# Side-chain changes in a minibinder against a UPF0033 domain-containing protein

The target is a UPF0033 domain-containing protein.

Target sequence: MSSQYDTTETLDVKGQSCPMPIVKTKQAIDDLEAGDILEVVATDSGSISDIQGWADGTNGVELLDQVEDSDLYTHYVEKTE

Starting binder sequence: SMVEREAVSTLDQTLDIIRQADFLSKKDKKFIKDIIDVTKKLIREKAKKGPGADPAILSIFTNVLAVILEIVRKALQ

Folding the sequences together gives this model.
Amino acid sequence: MSSQYDTTETLDVKGQSCPMPIVKTKQAIDDLEAGDILEVVATDSGSISDIQGWADGTNGVELLDQVEDSDLYTHYVEKTE
Amino acid sequence: SMVEREAVSTLDQTLDIIRQADFLSKKDKKFIKDIIDVTKKLIREKAKKGPGADPAILSIFTNVLAVILEIVRKALQ
Repeated sequence: MSSQYDTTETLDVKGQSCPMPIVKTKQAIDDLEAGDILEVVATDSGSISDIQGWADGTNGVELLDQVEDSDLYTHYVEKTE
Repeated sequence: SMVEREAVSTLDQTLDIIRQADFLSKKDKKFIKDIIDVTKKLIREKAKKGPGADPAILSIFTNVLAVILEIVRKALQ
């Protein structure tokens, strides 16, 4: 339904396969400010584990939540630095 | 693992070739660099989970090569 997060920007990566959802997430985060939250909308189920791994290995970002609804995977990523 | 090392080595070599390709724009070179940098990070993170990750590493590597080749193909038109 509605997002529980006050997102600054939505990144549409539907139809894109690994690693492109993560590449575009990194690029979008680079253009944001600390405290901003990016909503990433993907159709690749592999994005769940890939974004988790990328965020865990990357300083200055935090994965807040991942929501699955049918074939849509929505990731909420905060820029923390 | 040998699969991780070979994939990372190939991506490093690809980046060196891309940097020297005068037919590519600065924008395309930066995009390819971002792709390679993210991909190497993902491959290394997956490799930490043990040799059972090798098929996933090969899949990512194959996908990335296809993406890079398409960028190059469009630039040559």

Every structure described here, and every gain, loss or absence of effect, is a computed estimate rather than a measurement.

## Helices 2 and 3 across the target's surface

Round 1 makes three changes to the starting binder: I35W and K46R in helix 2, and V64I in helix 3. Beforehand, I35 rests against target M20 and V23, K46 forms a salt bridge with target D50, and V64 lies against target P19. The variant is expected to be a weaker binder and is set aside. The calculation cannot place it reliably on the target, so its contacts are unknown. Larger side chains at 35 and 64 may crowd the interface, but the round does not separate the three changes.

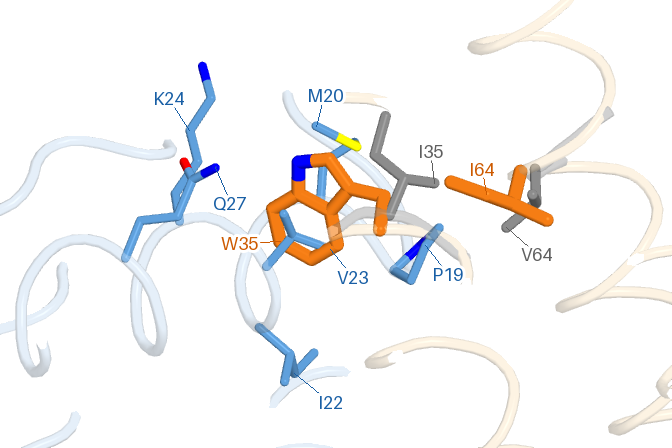
Binder changes I35W and V64I are overlaid on the earlier design's pose near target P19, M20 and V23, with old side chains in gray, new ones in orange and target residues in blue. Each close-up shows one of several predicted models, with close polar atoms joined by dashes; the text counts only contacts that most of the models share.

Round 2 combines D34N, V38Y and E45N in helix 2. Binder D34 makes a salt bridge with target K26 and a hydrogen bond to Q27, V38 sits against target I22, V23 and K26, and E45 grazes target G53 and G57. Predicted binding is greatly reduced, and the starting sequence remains the working design. No dependable bound structure emerges. Plausibly, tyrosine is too large for the space valine fills, while neutral asparagine gives up the charge pairing at 34.

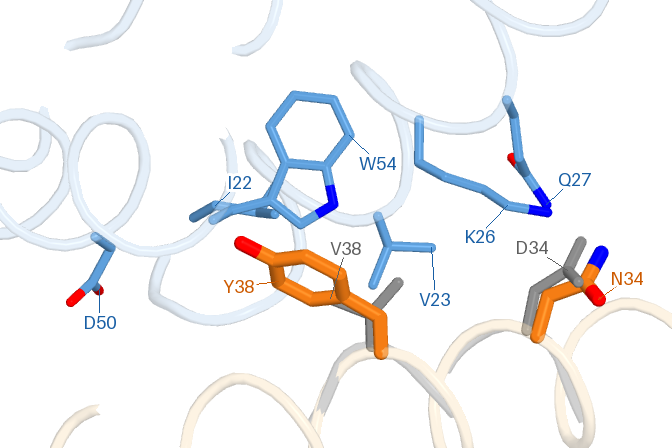
Binder changes V38Y and D34N are overlaid on the earlier pose beside target I22, V23, K26 and Q27.

## Helix 2 beside target M20 and Q27

Round 3 tests F31Y, adding a hydroxyl to a binder ring that lies against target M20. Predicted binding is essentially unchanged, and the change is not kept. The tyrosine retains the M20 contact and also reaches target Q27, but this extra contact appears to bring no net benefit.

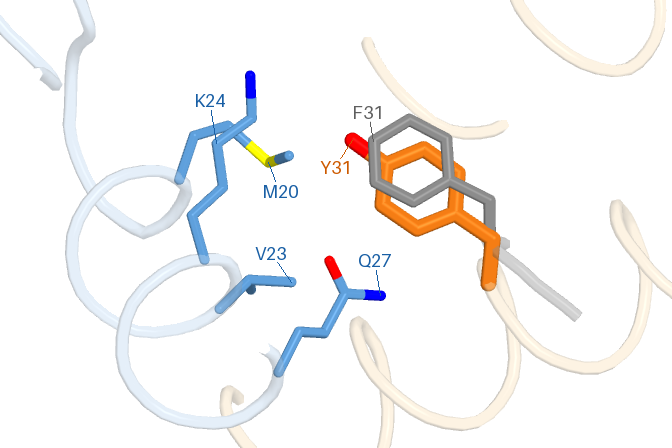
Binder change F31Y is shown with target M20, V23, K24 and Q27.

Round 4 tests F31D, replacing the same ring on target M20 with a short, acidic side chain. The calculation strongly favors this variant, which becomes the working design. D31 forms a hydrogen bond to target Q27, and binder D34 now settles against Q27 as well. A small polar group seems to suit this edge of the interface better than an aromatic one, although the gain could come from removing the ring as much as from adding the bond.

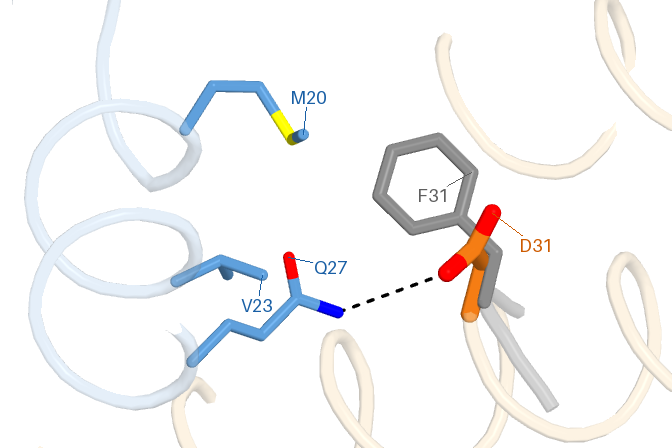
Binder change F31D is shown with target M20, V23 and Q27.

## Helix 2 along target G53 to G57

Round 5 introduces K41T. The binder's lysine lies along target W54 and G57 and donates a hydrogen bond to the G57 backbone. The variant comes out ahead in the prediction and is carried forward. Threonine loses that bond but still touches both residues, while binder V38 gains contact with target W54 and binder E45 comes up against the similarly charged target D56. The shorter side chain may let helix 2 sit closer to the target.

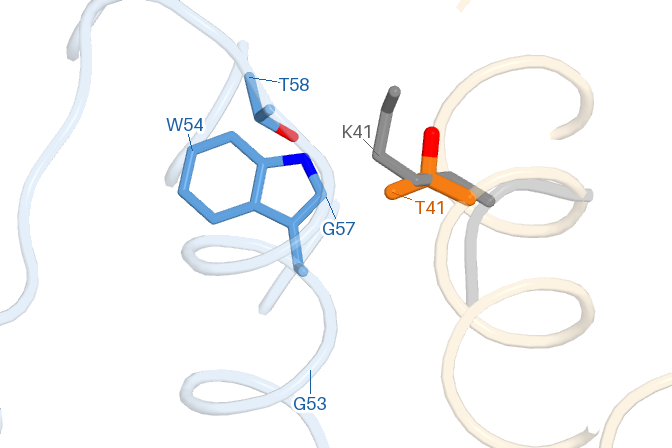
Binder change K41T appears beside target G53, W54, G57 and T58.

Round 6 makes the change E45A. The binder's glutamate touches target G53, D56 and G57, with its negative charge near that of D56. Predicted binding is improved, and A45 joins the working design. Alanine contacts only G53. Relief of charge repulsion is the likely reason, and a methyl group is a reasonable fit for the flat surface that a helical glycine presents.

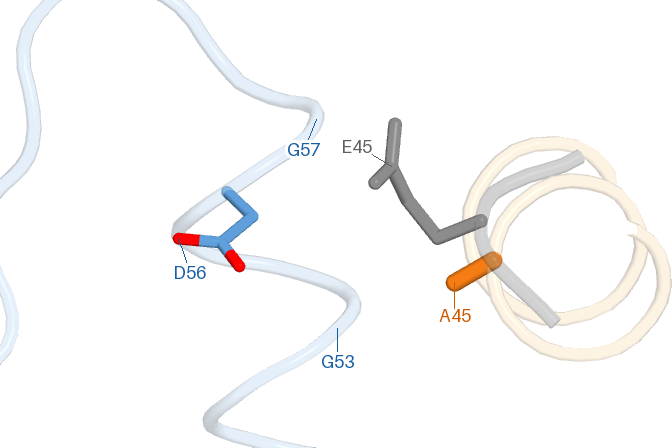
Binder change E45A appears beside target G53, D56 and G57.

## Helices 2 and 3 around target C18 to K26

Round 7 combines K30I, I35N and L42G in helix 2. Binder K30 lies near the positive charge of target K26, I35 covers target M20 and V23, and L42 rests on target D50 and W54. This variant is expected to be a much weaker binder and is dropped. Its position on the target is too uncertain to assign contacts. Losing nonpolar side chains at 35 and 42 probably outweighs any relief of repulsion at 30, and glycine may also loosen the helix, though no single change can be blamed.

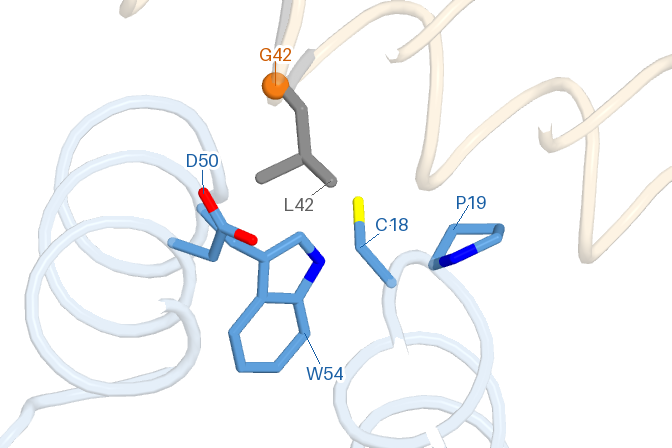
Binder change L42G is overlaid on the earlier pose with target C18, P19, D50 and W54.

Round 8 brings together T39S in helix 2 with I60V and V64A in helix 3. Binder T39 only brushes target P19, whereas I60 sits against target C18 and V64 against P19. The variant is predicted to bind more tightly, and all three changes are kept. S39 and A64 touch P19 only lightly, as V60 does C18, and the contact between binder V67 and target M20 seen in the starting model returns. Trimming these side chains together may let the helices settle more comfortably around the proline, but their individual contributions are unresolved.

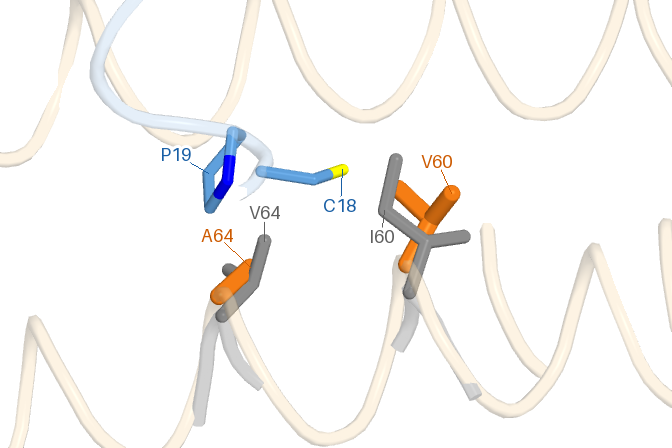
Binder changes I60V and V64A are shown with target C18 and P19.

Round 9 tests V60L, at a binder valine that just reaches target C18. The calculation has no clear preference, so valine stays. Leucine makes fuller contact with target C18 and P19, and binder L42 picks up target I22. Since these additions bring no predicted gain, close packing at 60 does not seem to limit this design.

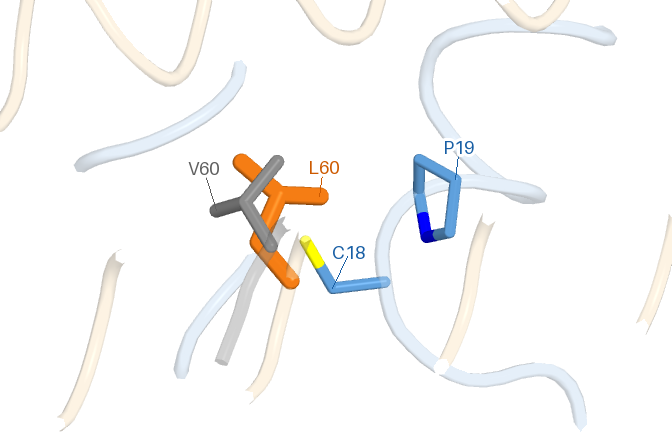
Binder change V60L is shown with target C18 and P19.

Round 10 makes the change I35V, shortening the binder side chain that spans target M20 and V23. Predicted binding stays about the same, and isoleucine is retained. Valine keeps V23 but no longer reaches M20. A branched nonpolar group against V23 may be enough at this position.

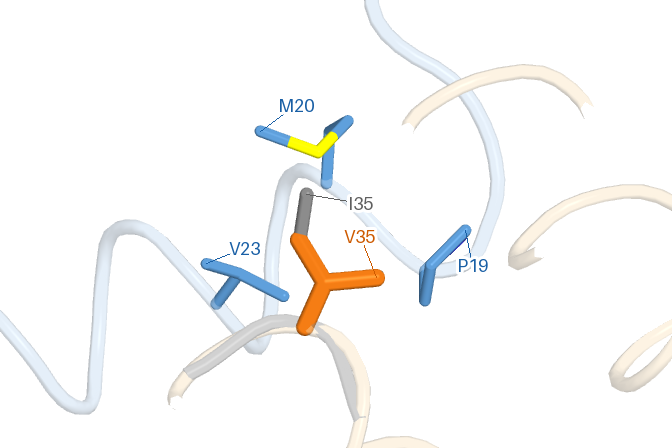
Binder change I35V is shown with target P19, M20 and V23.

## The ends of helix 2

Round 11 combines D31L, K46Q and A53S. Binder D31 hydrogen-bonds to target Q27, K46 pairs with target D50, and A53, in helix 3, has no lasting contact with the target. The variant comes out level in the prediction and is not adopted. L31 skims target M20, V23 and Q27, Q46 only grazes target S49 and D50, and S53 remains uninvolved. Unless the changes offset one another, neither polar interaction is essential, which suggests that F31D helps largely by removing the aromatic ring.

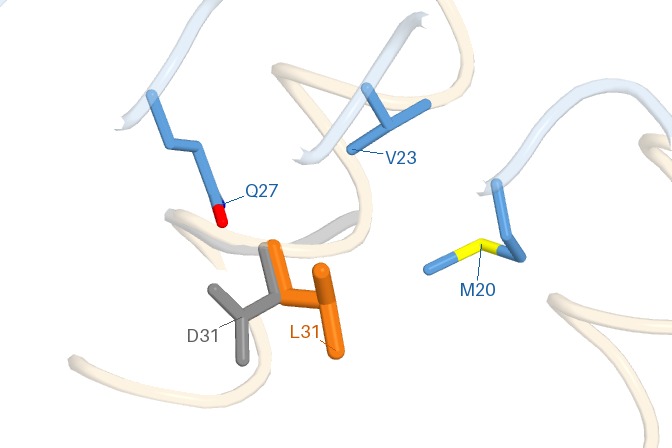
Binder change D31L appears beside target M20, V23 and Q27.

Round 12 introduces A45N where the binder's alanine rests on target G53. The variant is expected to bind about as well as the working design, which keeps alanine. Asparagine touches G53 and hydrogen-bonds to its backbone. Elsewhere, binder L42 gains target P19 and I22 and binder A64 gains P19, while binder V38 and L42 lose target W54 and binder T41 loses target G57. These shifts may cancel out. The similar showing of two neutral residues also fits the idea that glutamate's charge is the drawback at 45.

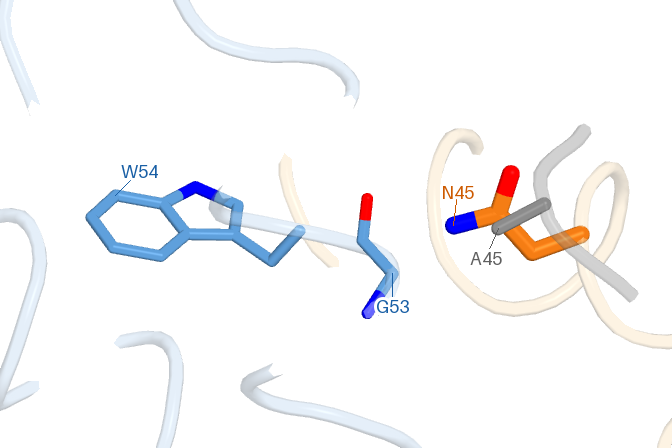
Binder change A45N appears beside target G53 and W54.

Round 13 tests K49A, at a binder lysine in marginal contact with target S49. Predicted binding is effectively unchanged, and the lysine stays. Alanine makes no persistent contact, so the original touch probably contributes little.

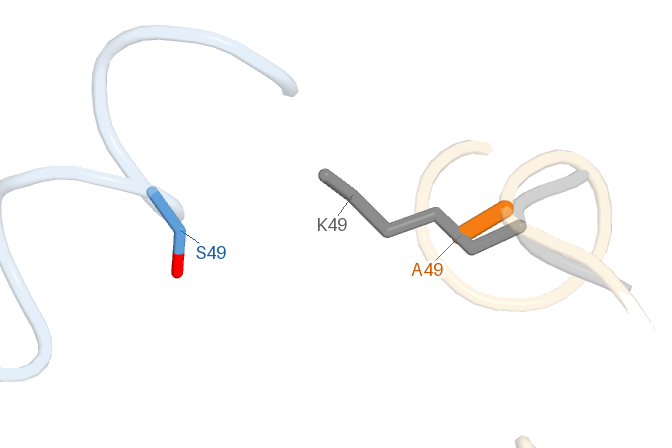
Binder change K49A appears beside target S49.

## Helix 1 and the following loop

Round 14 makes the change S9N in binder helix 1, where serine has no regular partner on the target. The calculation neither favors nor disfavors it, and it is not kept. Asparagine also stays clear of the target, as might be expected for a polar exchange outside the interface.

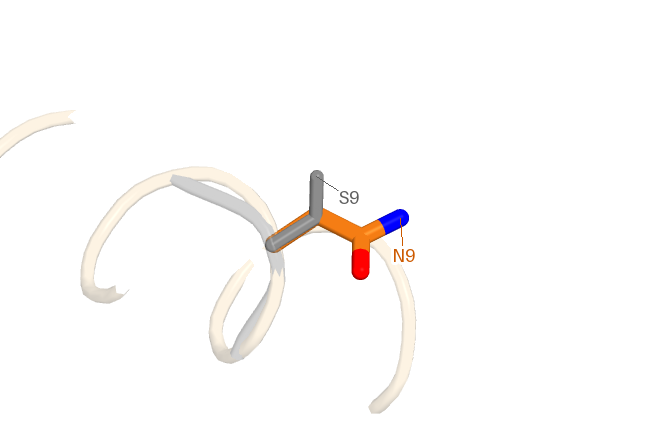
Binder change S9N is shown, with no target residue near enough to draw.

Round 15 tests F23D in a binder loop, replacing a phenylalanine that does not consistently touch the target. The prediction is much the same for both, so the working design stands. Aspartate finds no partner either. The contrast with F31D suggests that the value of this substitution depends on its place at the interface, rather than on adding negative charge to the binder.

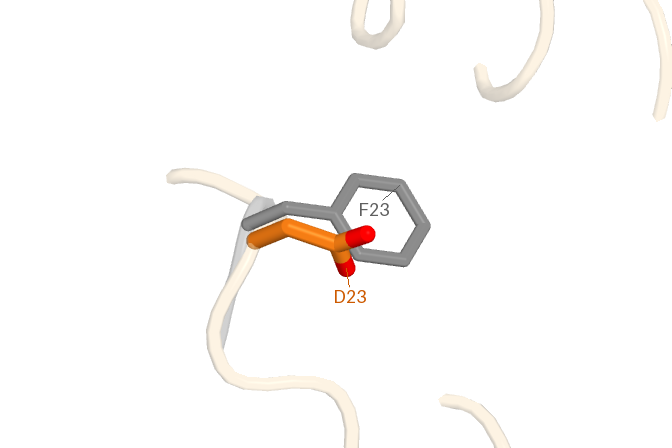
Binder change F23D is shown, with no target residue within drawing range.

## Helices 2 and 3 facing target D50, V23 and C18

Round 16 tests K46R alone, at the binder lysine that forms a salt bridge with target D50. Predicted binding hardly moves, and lysine is retained. Arginine preserves the bridge, and binder L42 gains contact with target P19 and I22. Either positive side chain appears to serve. This points toward I35W or V64I as the source of the loss in round 1, although the surrounding sequence now differs.

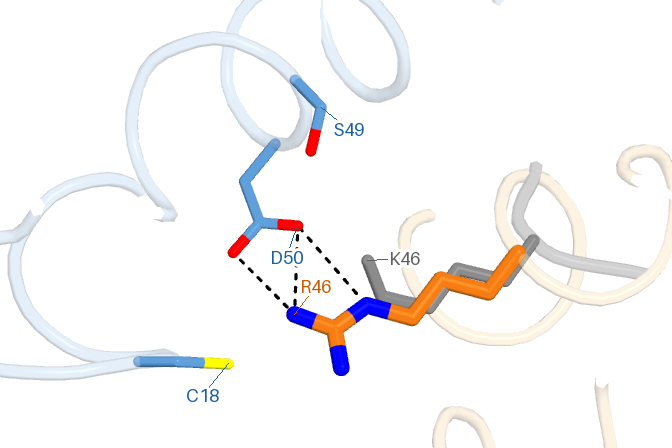
Binder change K46R is shown with target C18, S49 and D50.

Round 17 combines I35W, V38Q and V60Y. Binder I35 lies on target M20 and V23, V38 nestles among target I22, V23, K26 and W54, and V60 lightly touches target C18. The variant falls far behind in the prediction and is discarded. The calculation yields no trustworthy arrangement of the complex. Large rings at 35 and 60 could hold the helices away from the target, while glutamine would put a polar group in a mostly nonpolar site. I35W also features in round 1, which casts suspicion on it without isolating its effect.

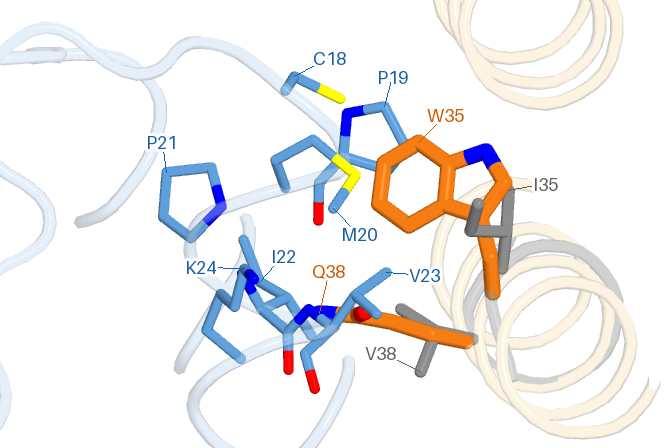
Binder changes V38Q and I35W are overlaid on the earlier pose near target P19, M20, I22 and V23.

## The periphery of helices 2 and 1

Round 18 introduces K49H at the binder lysine that brushes target S49. The variant is expected to be neither a stronger nor a weaker binder, and it is not carried forward. Histidine, like alanine before it, has no stable contact, which suggests that the interface asks little of this position.

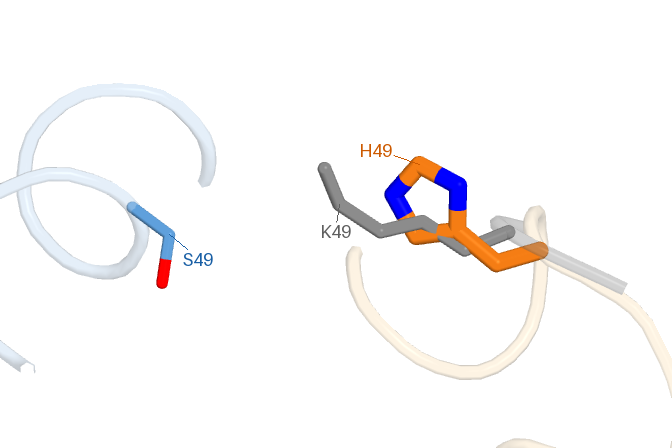
Binder change K49H appears beside target S49.

Round 19 tests D16P in binder helix 1, where aspartate makes no sustained contact with the target. Predicted binding is about the same, and aspartate stays. Proline does not engage the target either. It commonly disrupts helices, and the contacts do not explain why it is tolerated here, so the result is no assurance that folding is unaffected.

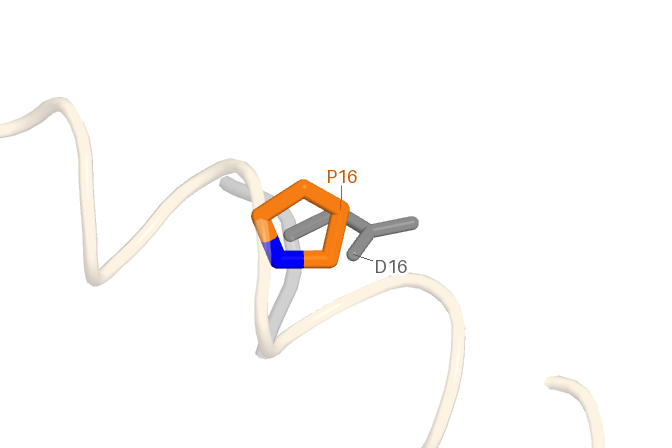
Binder change D16P is shown, with no target residue close enough to include.

## The interface as a whole

The best design overall is the working design from round 8, which carries F31D, T39S, K41T, E45A, I60V and V64A. It is predicted to bind much more tightly than the starting design, and its interface is modelled with confidence.

Final binder sequence: SMVEREAVSTLDQTLDIIRQADFLSKKDKKDIKDIIDVSKTLIRAKAKKGPGADPAILSVFTNALAVILEIVRKALQ

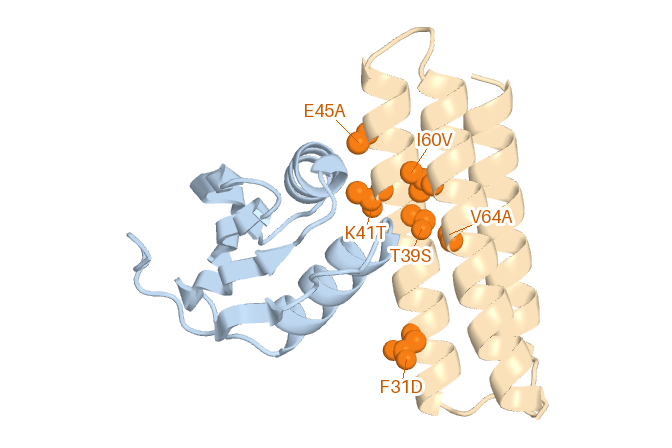
The whole final complex is shown with the target in pale blue, the binder in pale orange and the side chains that differ from the start as orange spheres.

The predictions favor a core of medium-sized aliphatic side chains on binder helix 2. I35 covers target M20 and V23, with valine an acceptable substitute. V38 fits among target I22, V23, K26 and W54, and L42 rests on target D50 and W54. Helix 3 adds V67 against target M20 and a hydrogen bond from N63 to the backbone of target C18, though neither position is varied. Around target C18 and P19, the smaller binder residues S39, V60 and A64 are favored as a set, and leucine is also tolerated at 60.

At the edges, the predictions favor a non-aromatic residue such as aspartate at binder position 31, threonine over lysine at 41, and a small neutral residue at 45, near target G53 and D56. Binder D34 pairs with target K26 and hydrogen-bonds to Q27, so an acid there seems prudent, although it is never changed alone. Lysine or arginine at 46 pairs with target D50, but that bridge may be dispensable. The changes tried at binder positions 9, 16, 23 and 49 have little computed effect.

The main things to avoid appear to be large aromatic or polar side chains at binder positions 35 and 38, and glycine at 42. Every variant containing one of these is disfavored by the calculation, though always in company with other changes. The single changes give firmer guidance: the predictions favor keeping aromatic rings away from position 31 and negative charge away from position 45.